The site on this Streptomyces phosphopantetheine-binding protein poses a problem of mixed chemistry. Aromatic and aliphatic side chains lie exposed on its helices, interspersed with acids and other polar groups, so a binder has to cover the greasy surface without leaving charges or hydrogen-bonding groups buried and unpaired. The binder here is a nanobody, numbered sequentially along its chain and not by an antibody scheme. Every structure and binding effect described is computed, not measured.

The target sequence is: MERTRRIREMLEEQFLIEFDGELTGRSDLFKAGVIDSFGYVQLLSSIEQEFSIHLKDEDFLKNILTSLESIDAFVATKIAERDDR

The starting nanobody is: QVQLVESGGGLVQAGGSLRLSCAASGRISSDMAIGWFRQAQGKEREFVATIKWSGDDTYYTNSVKGRFTISRDDATNTVYLQMNSLKPEDTAIYYCAAMDIVEGPYTGSYVLEFYWGQGTQVTVSS

The predicted pose of the binder on its target:
């Protein structure tokens, strides 16, 4: 899937990781030590720019997106919301 | 708790410069990110720039890259936003924010602690 691939590549490049079976789409990237507070803000901002969506303050505040799968699902929701406007 | 006080806003002509300050006090962790958001009238608040409290990692939204520089002074716990080549579309209330991800109430859960300053108005006239 194009969206999922783009998000995976952003994570791999930004955090210098590979999704290779040991680290999977369900892996908790905070528990694994991959993402910290700065990285999370950077990631959400990168997602806004890559997919031309606007993330509200509450999206930054409430939804700790800890895995590739949860990030991908969140982005899909935001794109659908944008497109239904 | 973290407290943030912004200063340095004002009225400036297009092409001019301003330097915003954010003085941080209280409990500051090395993993914390400090940054700036802005809100133009009639729009939602948007991310501008962030700096990691420990180290020199910075990140900027595309519309300000090359014009804005975020920096930190550890001696005074102060974060700065140097804004150059200002444009009318930069007009907004600028908010300092501190962001920390901490363990939540359940094993393996996380909560984002988010602290906002009061905001400082930047107005760029044409």
């Amino acid at each position: 899937m194009e969206r999922t691939r783009r998000i995976r590549e952003m994570l791999e490049e930004q955090f210098l990781i590979e999704f290779d079976g040991e680290l999977t789409g369900r892996s908790d990237l905070f528990k694994a030590g991959v993402i910290d507070s700065f990285g999370y803000v950077q990631l959400l901002s990168s997602i806004e720019q890559e997919f031309s969506i606007h993330l509200k303050d509450e999206d930054f505040l409430k939804n700790i997106l800890t895995s590739l799968e949860s990030i991908d699902a969140f982005v899909a929701t935001k794109i659908a919301e944008r497109d239904d406007r | 708790q973290v407290q943030l006080v912004e200063s340095g806003g004002g009225l400036v002509q297009a092409g001019g410069s301003l330097r915003l300050s954010c003085a941080a006090s209280g409990r500051i962790s090395s993993d914390m990110a400090i940054g700036w958001f802005r809100q133009a009238q009639g729009k939602e608040r948007e991310f501008v720039a962030t700096i990691k409290w420990s180290g020199d990692d910075t990140y900027y939204t595309n519309s300000v890259k090359g014009r804005f520089t975020i920096s930190r002074d550890d001696a005074t716990n102060t974060v700065y936003l140097q804004m150059n080549s200002l444009k009318p579309e930069d007009t907004a209330i600028y908010y300092c924010a501190a962001m920390d991800i901490v363990e939540g109430p359940y094993t393996g859960s996380y909560v984002l602690e988010f602290y906002w300053g009061q905001g400082t108005q930047v107005t760029v006239s044409s």

In the starting model, CDR2 gathers around the target's F38, CDR3 spreads from the target's F30 to its F60 and L61, and framework residues add polar contacts. Each step makes one or more swaps in the nanobody and is judged against the parent, the best design so far.

Step 1 is Y110W in CDR3, where the tyrosine rests on the target's F30 and hydrogen-bonds to the backbone of its K31. The takeaway is that predicted binding improves, and W110 enters the parent. The tryptophan gives up that backbone bond, makes one to the target's D28, and lies against F30, K31 and I64. The indole probably suits this spot because it combines a broad nonpolar face with a donor for the acid.

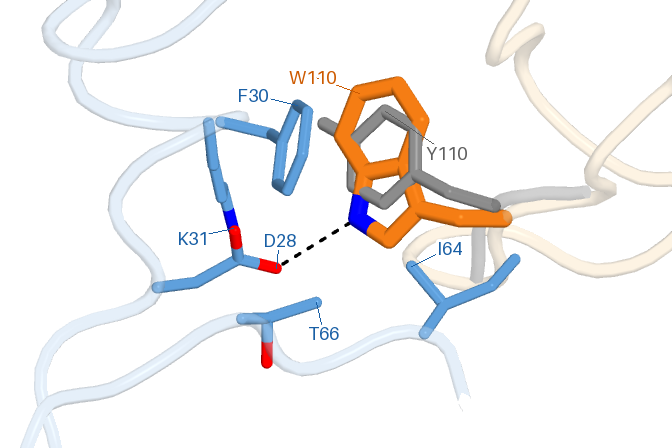
Y110W is shown with the old side chain in gray, the new one in orange, and the target's D28, F30, K31, I64 and T66 in blue. The close-ups each come from a single predicted structure, whose polar contacts are dashed; the description keeps to bonds found in a majority of the models.

Step 2 pairs T50M in CDR2 with L112D in CDR3. The threonine touches the target's F38 and V41, and the leucine its L61 and I64. With these swaps, the binder is predicted to grip the target far worse. No reliable pose emerges. A carboxylate on a hydrophobic patch is a plausible cost, as is crowding by methionine, but the two cannot be separated.

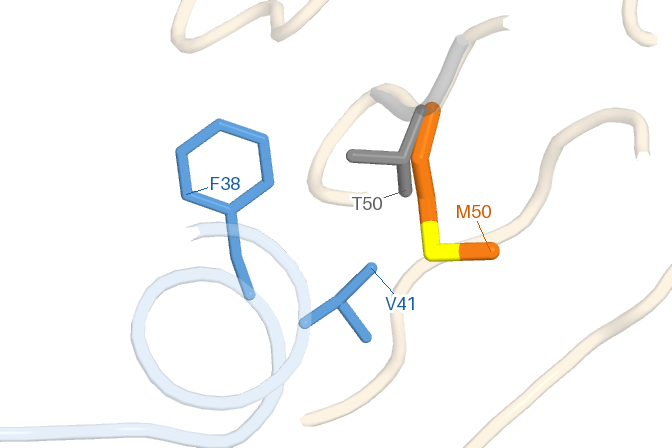
T50M, overlaid on the parent's pose, is shown with the target's F38 and V41.

Step 3 makes I51W and K52W in CDR2. The isoleucine only grazes the target's F38, while the lysine leans on that ring and forms a salt bridge with the target's D36. The computed verdict is greatly reduced binding. The complex cannot be modelled with confidence. Tryptophan cannot keep the salt bridge, and adjacent bulky rings may also distort the loop.

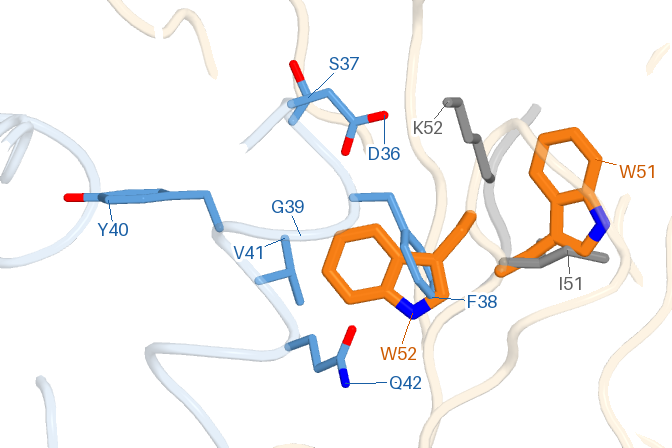
K52W and I51W, overlaid on the parent's pose, are shown with the target's D36 through Q42.

Step 4 is F114Y, at a CDR3 residue that contacts the target's L61. Relative to the parent, the modelled swap seems to leave complex formation unaffected, and it is not kept. The tyrosine meets L61 too, and its hydroxyl apparently finds nothing useful to do.

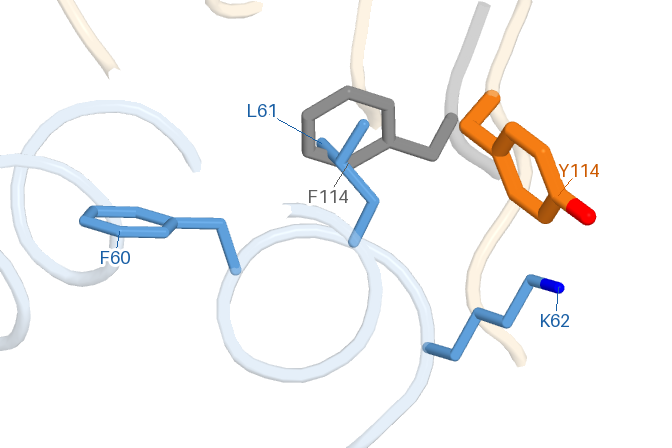
F114Y is shown with the target's F60, L61 and K62.

Step 5 tries T50H alone, replacing the threonine that sits against the target's F38 and V41. Here predicted binding deteriorates. The histidine variant has no dependable pose, but as a lone swap it shows that this position matters. The space probably fits a small side chain better than a ring.

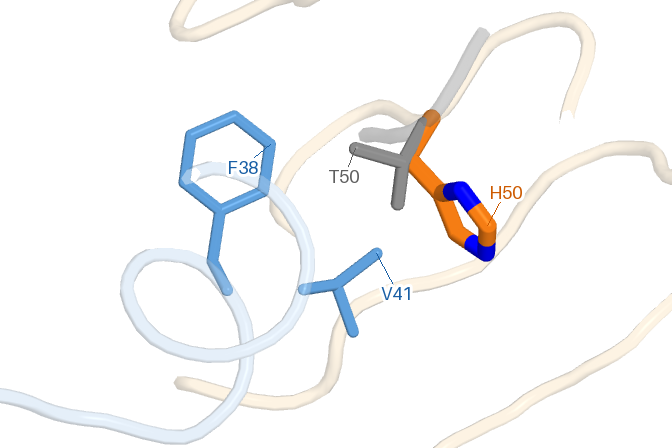
T50H is shown with the target's F38 and V41.

Step 6 combines T50Y with F114L, changing the residue beside the target's F38 and V41 and the one on its L61. This binder is expected to grip the target worse. Y50 keeps V41 but loses F38, while L114 still reaches L61. Position 50 is the likelier culprit, since every larger residue tried there appears in a poorer design, though the leucine may contribute.

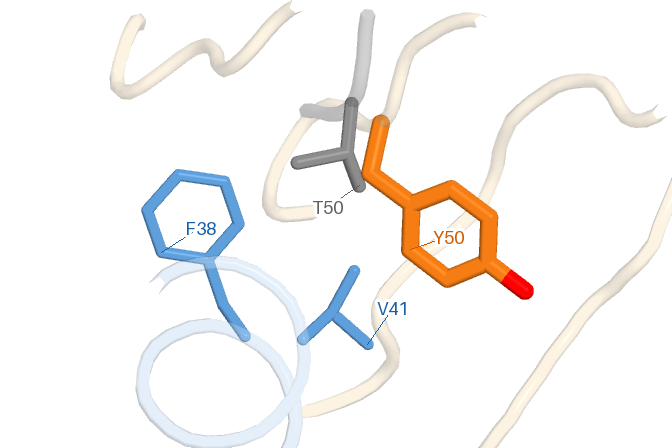
T50Y is shown with the target's F38 and V41.

Step 7 is D57L, at a CDR2 aspartate of the binder that touches the target's F38. The predicted verdict is essentially unchanged binding, so the aspartate stays. Leucine touches the same ring. The contact may be too peripheral for added hydrophobicity to pay.

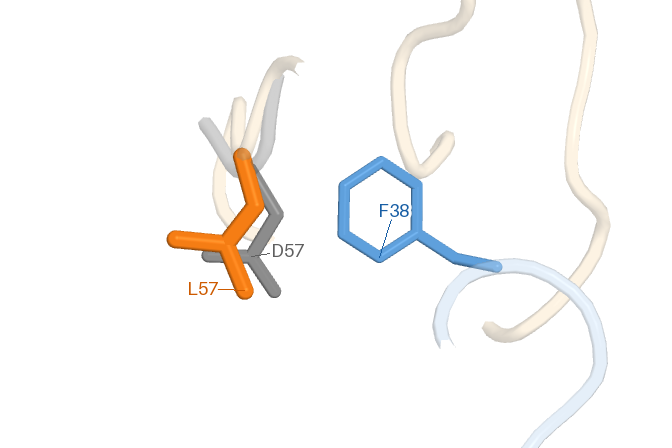
The binder's D57L swap is shown with the target's F38.

Step 8 is D31Y in CDR1, where the aspartate lies near the like charge of the target's D36. Compared with the parent, the swap seems to disfavor complex formation in the prediction. No trustworthy pose results, and the contacts do not explain why removing an apparent repulsion should hurt.

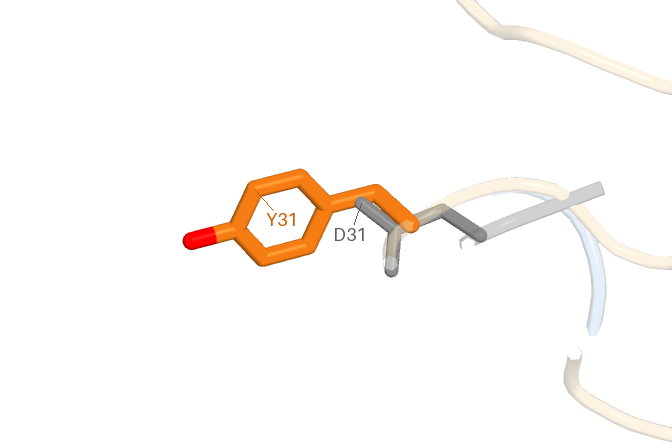
D31Y is shown with no target residue close enough to draw.

Step 9 joins I51F to W110N. The isoleucine brushes the target's F38, and the tryptophan bonds to its D28 while covering F30, K31 and I64. The upshot is that predicted binding deteriorates. The binder's placement becomes uncertain. Asparagine can donate a hydrogen bond but cannot replace the indole's surface, which may be the reason, although I51F could share the blame.

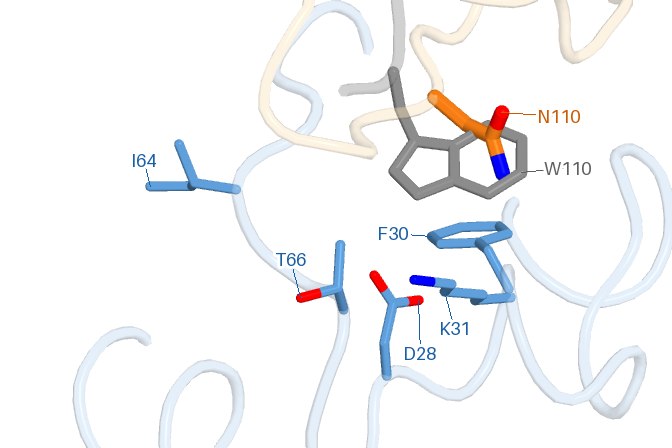
W110N is shown with the target's D28, F30, K31, I64 and T66.

Step 10 makes K52R and I101V. The lysine pairs with the target's D36 and contacts F38; the CDR3 isoleucine touches the target's F30 and Y40, with its backbone hydrogen-bonded to S37. With both swaps, the binder is predicted to grip the target better, and it becomes the parent. R52 retains the lysine's partners, and V101 keeps F30 and the backbone bond while settling against S37 instead of Y40. The binder's Y59 also gains a hydrogen bond to the target's Q49. A flat guanidinium may suit both acid and ring, and valine may let the loop sit closer, but neither swap is tested alone.

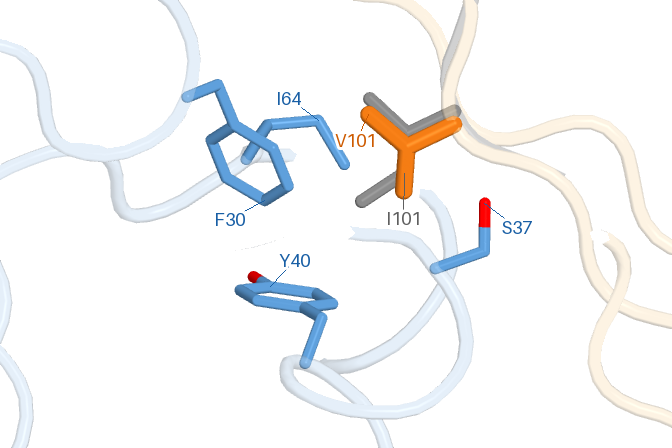
I101V is shown with the target's F30, S37, Y40 and I64.

Step 11 is R52K with V101L, altering the arginine on the target's D36 and F38 and the valine on its F30 and S37. The verdict is a large drop in predicted binding. Yet K52 keeps the salt bridge, and L101 keeps the valine's contacts and adds the target's I64. The binder's Y59 shifts its hydrogen bond from the target's Q49 to S46. These contacts explain little. Lysine served in earlier parents, so suspicion falls partly on leucine, which lacks the beta branch of valine and isoleucine.

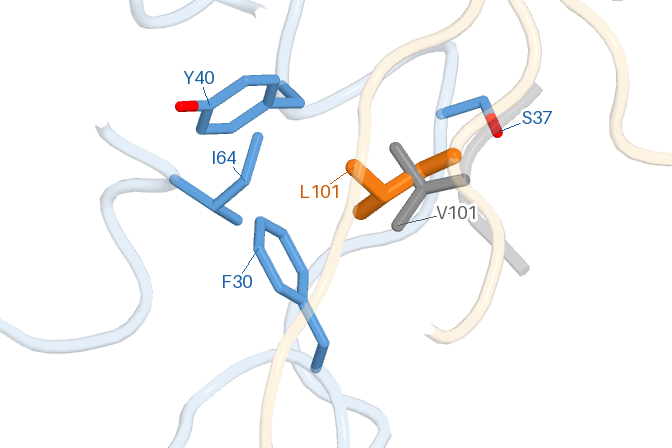
V101L is shown with the target's F30, S37, Y40 and I64.

Step 12 brings Y59H in CDR2 and L112F in CDR3. The tyrosine lies along the target's F38, Q42, S45 and S46 and bonds to Q49; the leucine touches its F60 and I64. Relative to the parent, the pair is predicted to favor complex formation, and both are carried forward. H59 stays on F38 and Q42 and now hydrogen-bonds to S45, while F112 adds Y40 to the leucine's partners. Fuller coverage of the aromatic patch and a well-placed shorter ring are both plausible reasons.

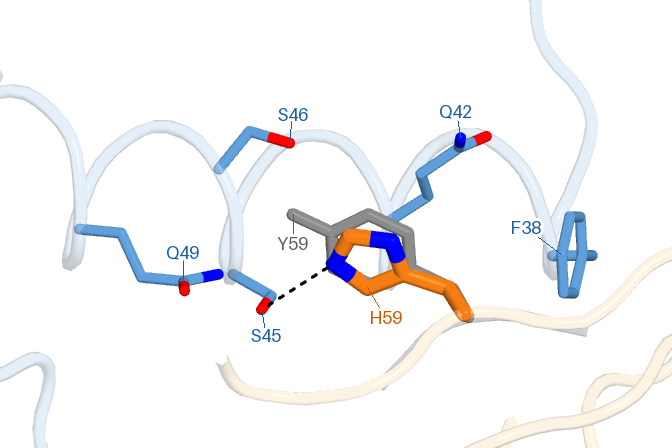
Y59H is shown with the target's F38, Q42, S45, S46 and Q49.

Step 13 combines R52P and W110D. The arginine engages the target's D36 and F38, and the tryptophan its D28, F30, K31, I64 and T66. The takeaway is that predicted binding deteriorates sharply. No credible pose remains. Proline removes the salt bridge and constrains the backbone, while aspartate puts an acid near D28 in place of a large ring; either could suffice.

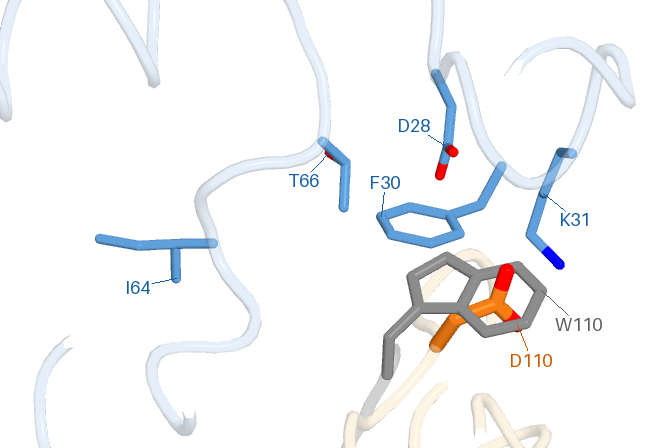
W110D is shown with the target's D28, F30, K31, I64 and T66.

Step 14 makes I51T and D57N in the binder's CDR2, where the isoleucine skims the target's F38 and the aspartate rests on it. This binder is expected to grip the target far worse. Both new residues contact F38 much as before, so the interface offers no explanation. Since position 57 tolerates leucine, one guess is that I51 supports the loop from within, but it is never changed alone.

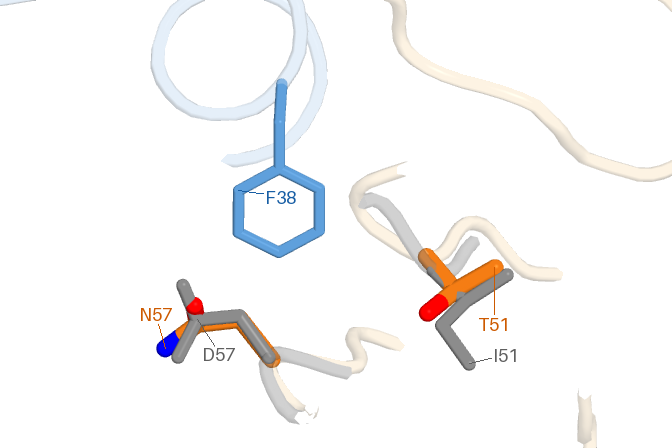
The binder's D57N and I51T swaps are shown with the target's F38.

Step 15 is F114I, where the phenylalanine now contacts both F60 and L61 of the target. The computed verdict is binding about unchanged, and the phenylalanine stays. Isoleucine makes only glancing contact with L61, which suggests that this packing contributes little.

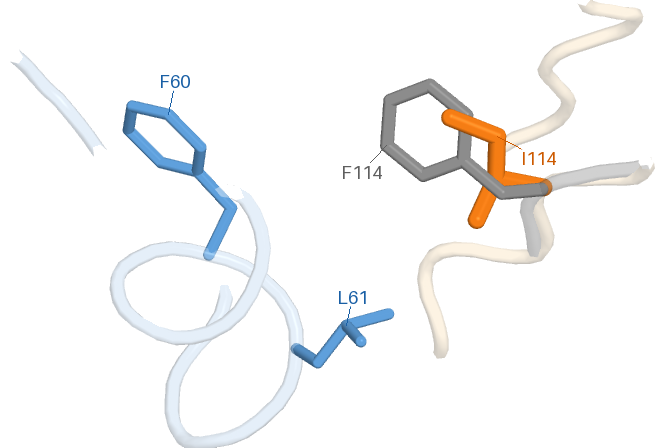
F114I is shown with the target's F60 and L61.

Step 16 pairs D31S with F112L. The aspartate sits against the target's D36, and the phenylalanine on its Y40, F60 and I64. Against the parent, the modelled pair seems to disfavor complex formation. S31 just reaches the target's S37 and F38, L112 keeps Y40 and F60 but loses I64, and the binder's N62 loses its backbone bond to the target's Q49. Thinner packing at 112 would fit step 12, but the loss of D31 would equally fit step 8.

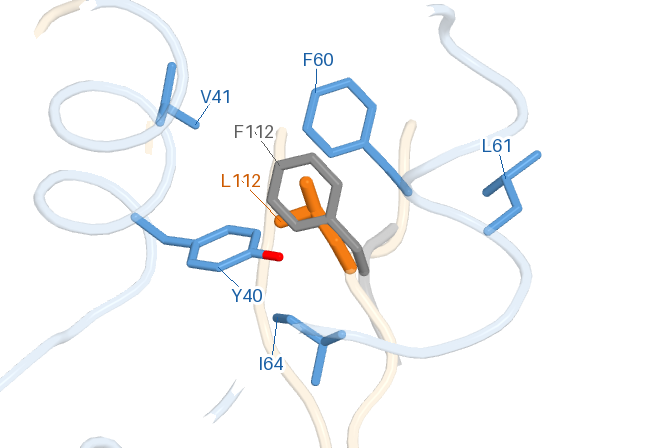
F112L is shown with the target's Y40, V41, F60, L61 and I64.

The best design is the one from step 12, carrying K52R, Y59H, I101V, Y110W and L112F. Its predicted binding is far better than that of the start, though the modelled interface is only moderately confident.

Its sequence is: QVQLVESGGGLVQAGGSLRLSCAASGRISSDMAIGWFRQAQGKEREFVATIRWSGDDTHYTNSVKGRFTISRDDATNTVYLQMNSLKPEDTAIYYCAAMDVVEGPYTGSWVFEFYWGQGTQVTVSS

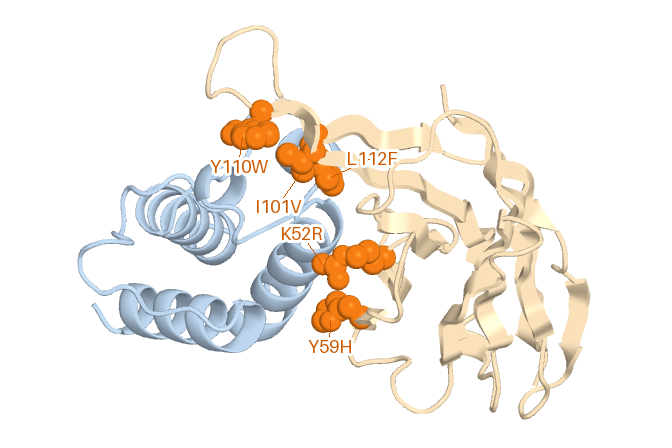
The final complex is shown with the target in pale blue, the binder in pale orange, and the side chains that differ from the start as orange spheres.

For this target, the predictions favor aromatic coverage from CDR3. The clearest case is tryptophan at binder position 110, spanning the target's F30 and I64 and donating to D28. With less certainty, because they arrive in pairs, they favor phenylalanine at 112 over the target's Y40, F60 and I64, and a beta-branched residue at 101, whose backbone bonds to S37. In CDR2 they favor a small residue at 50 against the target's F38 and V41, a cation at 52 for D36, and histidine at 59 beside S45. The framework contacts, including the binder's R45 with the target's D57 and the binder's N62 with Q49, persist but are untested.

Binder positions 57 and 114 tolerate the lone swaps tried without predicted gain. The predictions argue against bulk at 50, acids at 110 or 112, and loss of the charge at 52. They also advise leaving the binder's I51 and D31 alone, since every design that changes either fares worse, even though their contacts suggest little to lose.